Antibody Fv edits against a SPOR domain-containing protein

The target was a SPOR domain-containing protein from Paenacidovorax monticola.

Target sequence: MQAKRYYITVGVFADGANARKVDKQLRQAKLPTQVQTVGTNKGEYTRVRAGPFRKASEARAAARRIRAMGLEAVVFQQR

Starting heavy (HC) and light (LC) chains, each numbered sequentially: VH: EVQLVQSGAEVKKPGASVKVSCKASGFTSTNDYTHWVRQRPGQGLEWIGWINTSNGNTMFDPKFQGKARITVDASISTAYLELSRLRSDDTAVYYCSRGNLAYWGQGTLVTVSS VL: AVVMTQTPLSLPVTLGQPASISCKSSQSLQFNKRYNLLNWFQQRPGQSPKRLIYLASKRASGVPDRFSGSGSGTDFTLKISRVEAEDLGVYYCWQDMFTEYTFGQGTKLEIK

Folding the sequences together gives this model.
């Protein structure tokens, strides 16, 4: 089985420039990021997540930091 | 022109392994994921897992963990699905997909029989 | 894992009539009270799946406007306003809210 991992969904953006701004802000805060353009080559939306985190406590702490930046943070666990 | 082209059909005996390829062309260089999806005869779609093509990280549905391995060779824009210790119920069409399932390969039939 | 439940599993139709397919998730697919990360796919006989709907209600490029998606949270619907022969096949919902992605069981649209 894979080790448990936690992720934080931070944003869903129609405009990739906004997603890149958020990604940069997270990286500057030393948070791991995943940025995925969804859809065709032009993209239909871009999804920004933080993670992975190994522990739930690390994910919750990161989520609080993300919210303090004025961003959404939805923590979830993957198996 | 965006294209996902998969390797041809395979016939295998129980206990063998198979490696299916998926060559991508026409995609922009972005943080994208290649997904693999299985469809057994007469049944629905089952998500197997993904690989992040930029860093090689993978994720699997638990029922495929230890059964499936996903790799990428970025130099030829090709992702691979390897299935080990094949059983007859691994007989299926295997699809690759990108763009969060916006684009699909043509599928590869893997038949496992004695 | 998030369970996606489609109803019905088989939907007999008359050409030219509407069709409606339900998808219910075991967990909310809604992000920030605005986005629902739910997709619909069509698979015609002998073909690869094709995406119809993303973000619960947005049609993918090239998808006819007789297809519409609606719903939020845990309850979602795909509608075809007037079924055409080319619409026959199997329809799947798929969630991408969580990284352990899951499909519904499929709904087969077939002639009465």
């Amino acid at each position: 089985m894979q080790a448990k991992r936690y992720y934080i969904t931070v944003g869903v953006f129609a405009d990739g420039a906004n997603a890149r701004k958020v990604d940069k802000q997270l990286r500057q805060a030393k948070l791991p990021t995943q940025v995925q353009t969804v859809g065709t080559n032009k993209g239909e939306y871009t999804r920004v997540r933080a993670g992975p985190f190994r522990k739930a406590s690390e994910a919750r702490a990161a989520a609080r930091r993300i919210r303090a930046m004025g961003l959404e943070a939805v923590v979830f666990q993957q198996r | 022109e965006v294209q996902l082209v998969q390797s041809g059909a395979e016939v295998k005996k129980p206990g063998a392994s198979v490696k299916v390829s998926c060559k991508a062309s026409g995609f922009t260089s972005t943080n994208d994921y290649t997904h693999w999806v299985r469809q057994r005869p007469g049944q629905g779609l089952e998500w197997i897992g993904w690989i992040n093509t930029s860093n090689g990280n993978t994720m699997f549905d638990p029922k495929f963990q230890g059964k499936a391995r996903i790799t990428v060779d970025a130099s030829i824009s090709t992702a691979y699905l390897e299935l080990s210790r094949l059983r007859s119920d691994d007989t299926a069409v295997y699809y690759c997909s990108r763009g969060n399932l916006a684009y699909w390969g043509q599928g590869t039939l893997v038949t496992v029989s004695s | 894992a998030v369970v996606m439940t489609q109803t019905p599993l088989s939907l007999p139709v008359t050409l030219g009539q509407p069709a409606s397919i339900s998808c219910k998730s075991s967990q909310s697919l809604q992000f920030n009270k605005r986005y629902n990360l739910l997709n619909w796919f069509q698979q015609r006989p002998g073909q690869s799946p094709k995406r119809l709907i993303y973000l619960a209600s947005k049609r993918a490029s090239g998808v006819p406007d007789r297809f519409s998606g609606s719903g939020s949270g845990t309850d979602f619907t795909l509608k075809i306003s007037r079924v055409e022969a080319e619409d026959l096949g199997v329809y799947y919902c798929w969630q991408d809210m969580f990284t352990e992605y899951t499909f519904g069981q499929g709904t087969k649209l077939e002639i009465k």

All structures and binding outcomes here were computed, and none was measured.

Mutant 1 changed HC phenylalanine 27 to asparagine and LC methionine 97 to glutamine. The phenylalanine had grazed target Asn41, and the methionine's backbone had hydrogen-bonded to target Arg49. The edits were predicted to weaken binding. No reliable complex emerged, leaving the cause unclear.

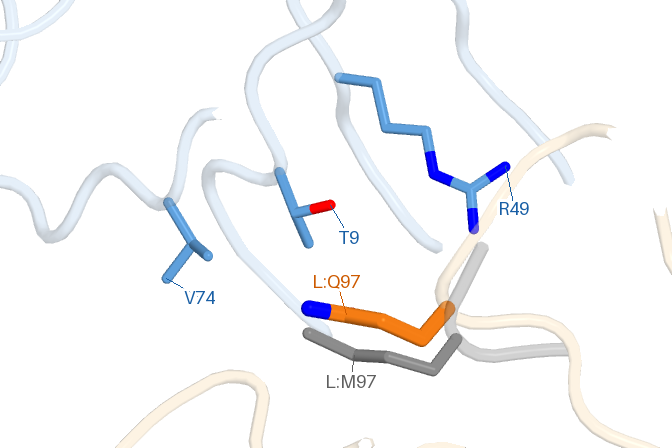
LC methionine 97 to glutamine near target Thr9, Arg49 and Val74, with the old side chain gray, the new one orange and the target blue. Here and below, any dashes link polar atoms that lie close in one sampled model; only those that persist from model to model count as bonds in the text.

Mutant 2 changed HC asparagine 100 to tryptophan, HC tyrosine 103 to phenylalanine and LC aspartate 96 to tyrosine. The HC residues had contacted target Gln36, Val38, Thr40 and Asn41, while the aspartate had bonded to target Tyr45 and Arg49 and formed a salt bridge with Arg47. The predicted effect was strongly detrimental. The placement was uncertain, but trading polar groups for aromatic bulk plausibly cost bonds and caused crowding.

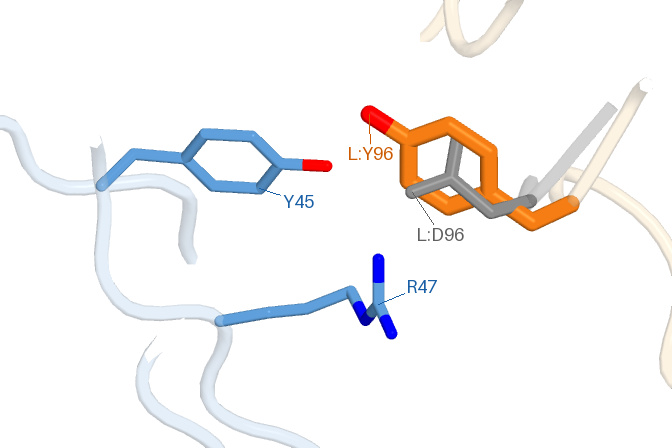
LC aspartate 96 to tyrosine, overlaid on the parent pose, with target Tyr45 and Arg47.

Mutant 3 changed HC tyrosine 33 to glutamate and LC tyrosine 35 to histidine. These had rested against target Gln36 and Val12, respectively. The mutant was predicted to outbind the starting design and became the parent sequence. HC Glu33 made a backbone hydrogen bond to Gln36, and LC His35 kept the Val12 contact. An acid may suit the nearby target arginines, though neither edit was tested alone.

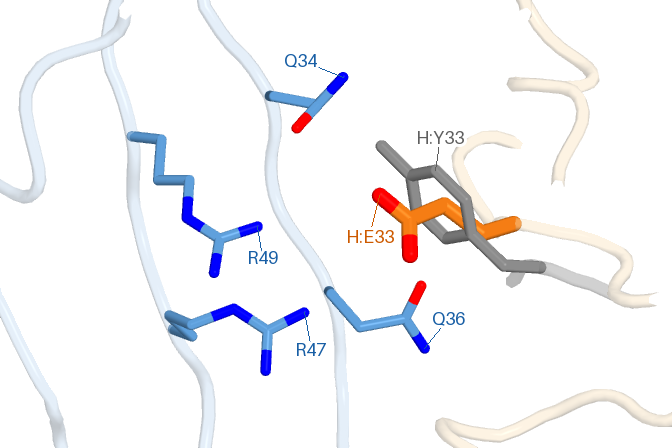
HC tyrosine 33 to glutamate, with target Gln34, Gln36, Arg47 and Arg49.

Mutant 4 changed HC asparagine 31 to aspartate, LC methionine 97 to tyrosine and LC phenylalanine 98 to leucine. The old residues had, in order, brushed target Val35, bonded through the backbone to Arg49, and leaned on Phe76. For modelled binding the set was beneficial, and it was carried forward. HC Asp31 paired backbones with target Thr37, and LC Tyr97 grazed target Val74. LC Leu98 took over the Arg49 bond and met target Thr9, Val74 and Phe76, perhaps fitting this largely nonpolar patch better than a rigid ring.

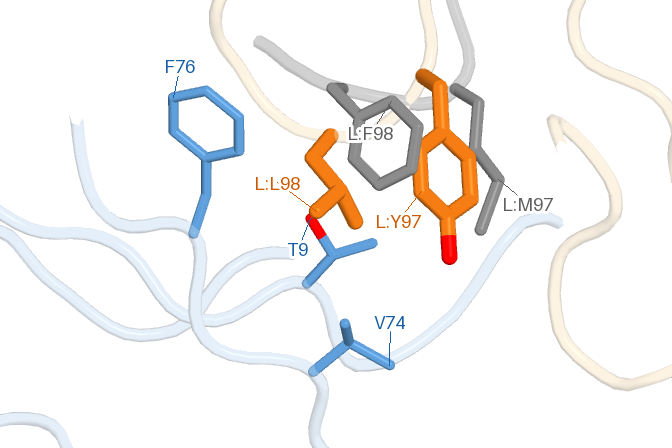
LC phenylalanine 98 to leucine and methionine 97 to tyrosine, overlaid on the new pose, with target Thr9, Val74 and Phe76.

Mutant 5 changed HC asparagine 57 to aspartate and HC glycine 99 to phenylalanine. The asparagine had bonded to target Gln34 and touched Pro52, and the glycine had paired backbones with target Gly39. Our model suggested that the edits greatly hindered recognition. It found no dependable arrangement, possibly because such a close backbone approach left no room for a ring.

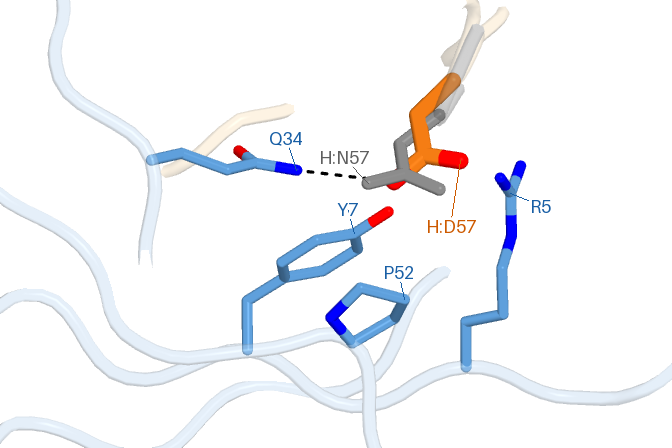
HC asparagine 57 to aspartate, with target Arg5, Tyr7, Gln34 and Pro52.

Mutant 6 changed HC glycine 99 to asparagine, at the backbone pairing with target Gly39, and LC leucine 55 to arginine, against target Tyr45. The pair weakened predicted binding sharply. Both contacts survived, and HC Asn99 added bonds to the target backbone at Gly39 and Thr40, but HC contacts with target Gln34 and Thr37 disappeared. The larger residues may have displaced neighboring loops.

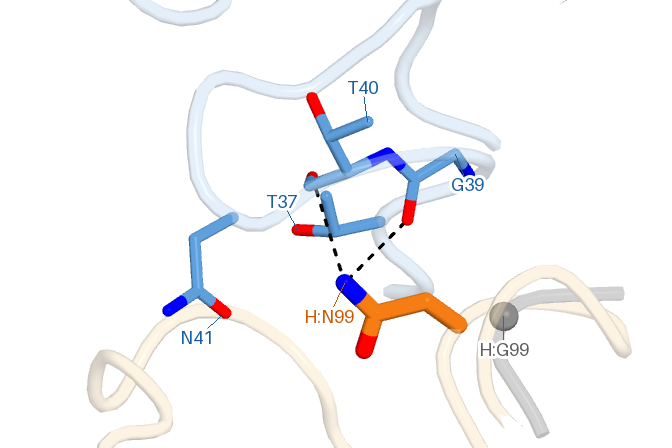
HC glycine 99 to asparagine, with target Thr37, Gly39, Thr40 and Asn41.

Mutant 7 changed LC phenylalanine 31 to leucine and LC leucine 37 to asparagine. The ring had covered target Thr9 through Val12 and Val74, and the leucine had touched target Val12 and Tyr45. The computed effect was very detrimental. Without a trustworthy structure, reduced hydrophobic coverage was only a likely explanation.

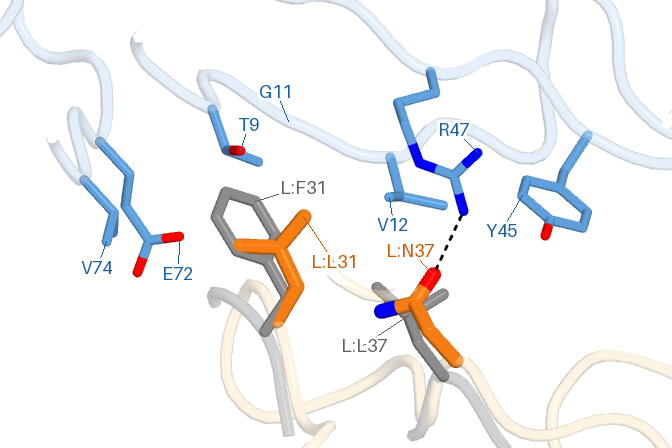
LC phenylalanine 31 to leucine and leucine 37 to asparagine, with target Thr9, Val12, Tyr45 and Val74.

Mutant 8 changed HC asparagine 57 to aspartate, LC asparagine 32 to serine and LC tyrosine 54 to phenylalanine. These had contacted target Gln34 and Pro52, Glu72, and Glu44 and Tyr45, respectively. The mutant was predicted to badly underperform the parent sequence. Both LC positions kept their partners, while HC Asp57 exchanged its own for a salt bridge with target Arg5. Other HC contacts with target Gln34, Thr37 and Asn41 went too, probably outweighing the new charge pair.

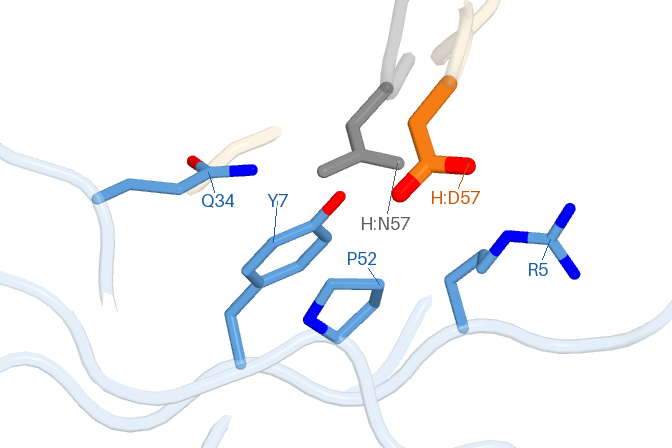
HC asparagine 57 to aspartate, with target Arg5, Tyr7, Gln34 and Pro52.

Mutant 9 changed HC aspartate 31 to alanine and LC leucine 55 to lysine. The aspartate had paired backbones with target Thr37, and the leucine had lain against target Tyr45. For predicted binding, this was highly detrimental. LC Lys55 still reached Tyr45, but HC Ala31 had no lasting contact, and a salt bridge between HC Glu33 and target Arg49 vanished. The shift toward positive charge may have suited this basic target poorly.

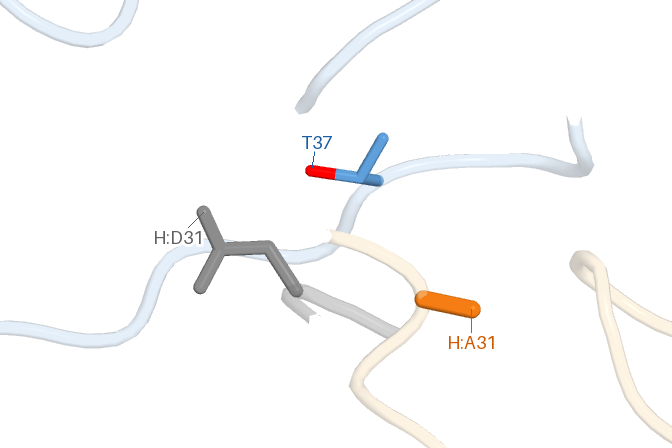
HC aspartate 31 to alanine, overlaid on the new pose, with target Thr37.

Mutant 10 changed HC asparagine 100 to serine, LC tyrosine 54 to phenylalanine and LC alanine 60 to aspartate. The asparagine had bonded to target Gln36 and Arg47 and touched Val38, the tyrosine had met target Glu44 and Tyr45, and the alanine had no stable partner. Our model suggested that the edits enhanced recognition, and this became the parent sequence.

The binder shifted position. HC Ser100 bonded to the backbone of target Thr37 and kept Val38, LC Phe54 spread across target Val38 through Asn41 and Tyr45, and LC Asp60 skimmed target Thr40. The smaller serine and the lost hydroxyl may together have allowed this fit, since the same phenylalanine had not been enough in mutant 8.

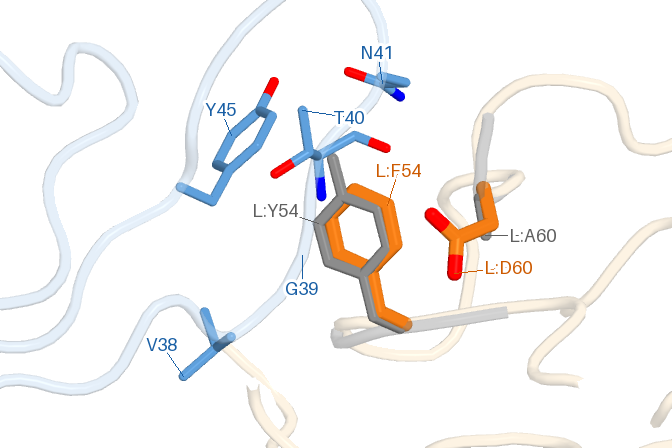
LC tyrosine 54 to phenylalanine and alanine 60 to aspartate, overlaid on the new pose, with target Val38 through Asn41 and Tyr45.

Mutant 11 changed HC glycine 99 to tyrosine, LC phenylalanine 54 to proline and LC tyrosine 97 to phenylalanine. The glycine had grazed target Thr37, the phenylalanine had covered the Val38 to Tyr45 region, and the tyrosine's backbone had bonded to target Arg47 and Arg49. The edits were predicted to weaken binding greatly. No convincing complex formed; proline probably could not replace the broad ring, and tyrosine may have crowded the glycine site.

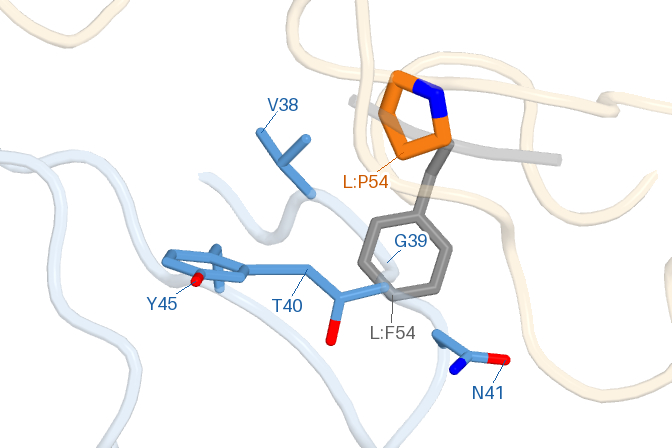
LC phenylalanine 54 to proline, with target Val38 through Asn41 and Tyr45.

Mutant 12 changed LC serine 61 to glycine, LC leucine 98 to glutamine and LC tyrosine 101 to phenylalanine. The serine had bonded to the backbone of target Thr40, the leucine had engaged target Arg49 and Phe76, and the tyrosine had bonded to target Arg47. The modelled effect was severely detrimental. The structure was unresolved, but removing hydrogen-bonding hydroxyls and putting an amide beside Phe76 could each have contributed.

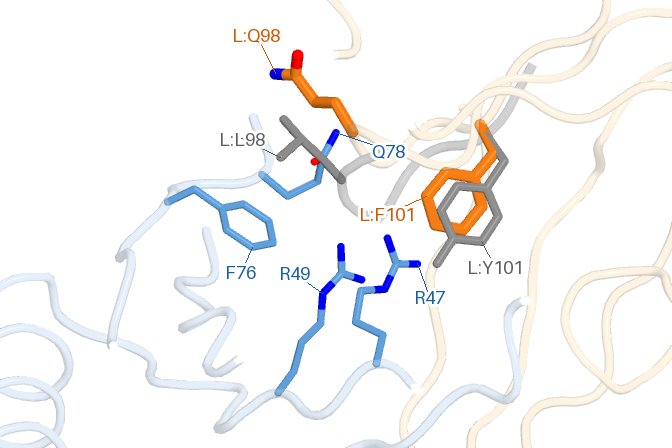
LC leucine 98 to glutamine and tyrosine 101 to phenylalanine, overlaid on the parent pose, with target Arg47, Arg49, Phe76 and Gln78.

Mutant 13 changed LC asparagine 39 to aspartate and LC tyrosine 97 to phenylalanine. The asparagine had lightly touched target Val38, and the tyrosine's backbone had held target Arg47 and Arg49. The mutant was predicted to fall far short of the parent sequence. LC Asp39 lacked a consistent partner, LC Phe97 instead met target Thr9 and Val74, and HC contacts with target Gln34, Gln36 and Thr37 were lost. The contacts did not explain why such modest edits changed so much.

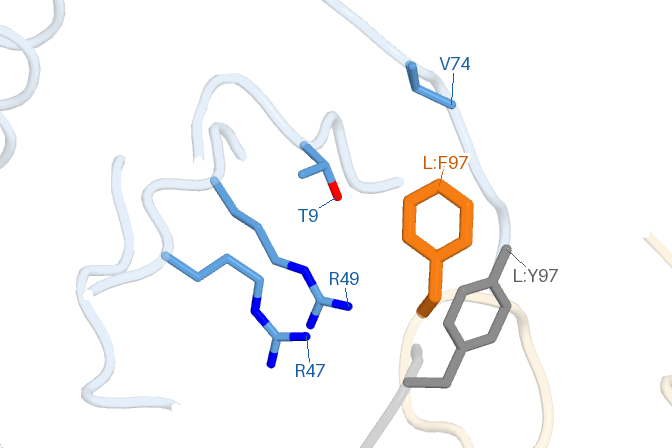
LC tyrosine 97 to phenylalanine, with target Thr9, Arg47, Arg49 and Val74.

Mutant 14 changed HC tryptophan 50 to alanine and LC phenylalanine 54 to arginine. These rings had lain against target Gln34 and the Val38 to Tyr45 region, respectively. For computed binding, the pair was strongly detrimental. The model could not settle on a complex, plausibly because both chains lost a broad aromatic surface.

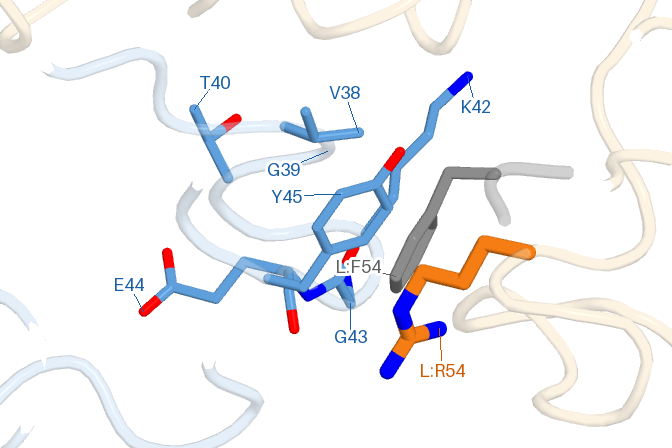
LC phenylalanine 54 to arginine, with target Val38 through Thr40 and Lys42 through Tyr45.

Mutant 15 changed LC phenylalanine 31 to glutamate, LC lysine 58 to phenylalanine and LC arginine 59 to glutamate. The ring had covered target Thr9, Gly11, Val12 and Val74, the lysine had touched target Tyr45, and the arginine's backbone had bonded to target Asn41. Our model suggested that the edits severely hindered recognition. No credible placement resulted. Although the target is basic, a carboxylate probably did not suit the nonpolar patch under LC Phe31.

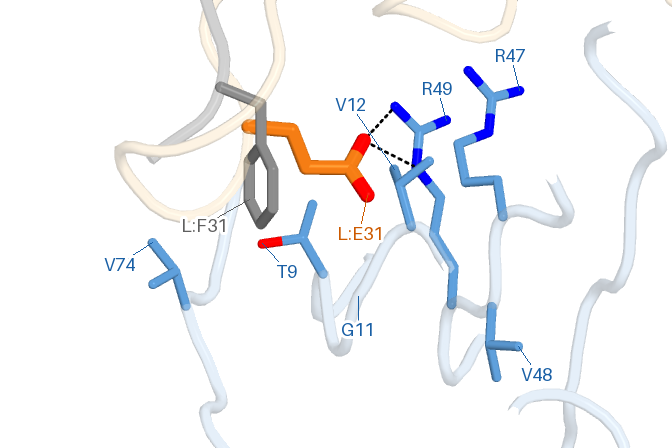
LC phenylalanine 31 to glutamate, with target Thr9, Gly11, Val12 and Val74.

Mutant 16 changed HC asparagine 52 to leucine, LC phenylalanine 54 to tyrosine and LC tyrosine 97 to phenylalanine. These had bonded to target Gln34, covered the Val38 to Tyr45 region, and bonded to Arg47 and Arg49, respectively. The edits weakened predicted binding substantially. HC Leu52 touched Gln34 without a hydrogen bond, LC Tyr54 lost target Thr40 and Asn41, and LC Phe97 turned to target Phe76. HC Glu33 gained salt bridges to both arginines, apparently too little to offset these losses and others at target Gln34, Gln36 and Thr37.

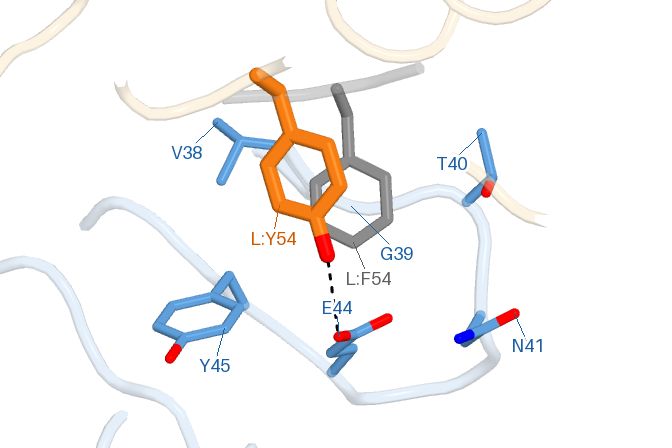
LC phenylalanine 54 to tyrosine, with target Val38 through Asn41, Glu44 and Tyr45.

Mutant 17 changed LC aspartate 60 to glycine, LC serine 61 to phenylalanine and LC tyrosine 101 to alanine. The aspartate had skimmed target Thr40, the serine had bonded to its backbone, and the tyrosine had bonded to target Arg47. The predicted effect was detrimental. LC Gly60 and Phe61 only brushed Thr40, LC Ala101 had no persistent contact, and HC Asp31 and Asp32 lost contacts. As in mutant 12, the missing hydroxyls may have mattered.

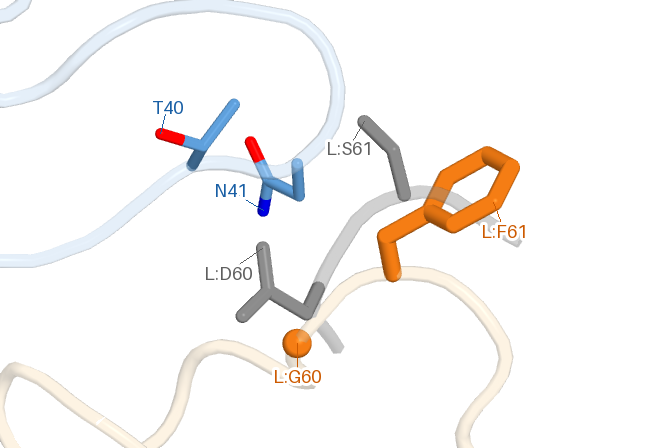
LC serine 61 to phenylalanine and aspartate 60 to glycine, with target Thr40 and Asn41.

The best design was mutant 10, which also carried the edits of mutants 3 and 4. It was predicted to bind far better than the start, with a confidently modelled interface.

Final sequence: VH: EVQLVQSGAEVKKPGASVKVSCKASGFTSTDDETHWVRQRPGQGLEWIGWINTSNGNTMFDPKFQGKARITVDASISTAYLELSRLRSDDTAVYYCSRGSLAYWGQGTLVTVSS VL: AVVMTQTPLSLPVTLGQPASISCKSSQSLQFNKRHNLLNWFQQRPGQSPKRLIFLASKRDSGVPDRFSGSGSGTDFTLKISRVEAEDLGVYYCWQDYLTEYTFGQGTKLEIK

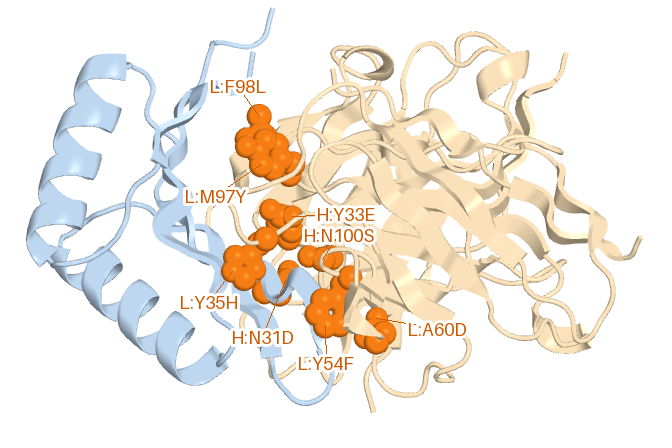
The final complex, with the target pale blue, the binder pale orange and side chains differing from the start as orange spheres.

The predictions favored polar partners along the target's Gln34 to Val38 strand: acidic HC Asp31, Asp32 and Glu33, the amide of HC Asn52 and a small HC Ser100, supported by the HC Trp50 ring. Nonpolar side chains suited the other patches, with LC Phe31 over target Val12 and Val74, LC Leu98 against Phe76, and LC Phe54 and Leu55 by Val38 and Tyr45. Target Arg47 and Arg49 were held by the backbone of LC Asp96 through Leu98, with LC Tyr101 also bonding to Arg47. LC Ser61 anchored target Thr40, and LC Thr99 and Glu100 engaged target Gln78 and Arg79.

The predictions disfavored mutants that enlarged HC Gly99, put aspartate at HC 57, placed positive charge at LC 54 or 55, replaced LC Phe31, or removed the hydroxyl at LC 61, 97 or 101. Every edit was tested alongside others, so these preferences remain inferences, and a new salt bridge did not rescue mutants that lost contacts along the strand.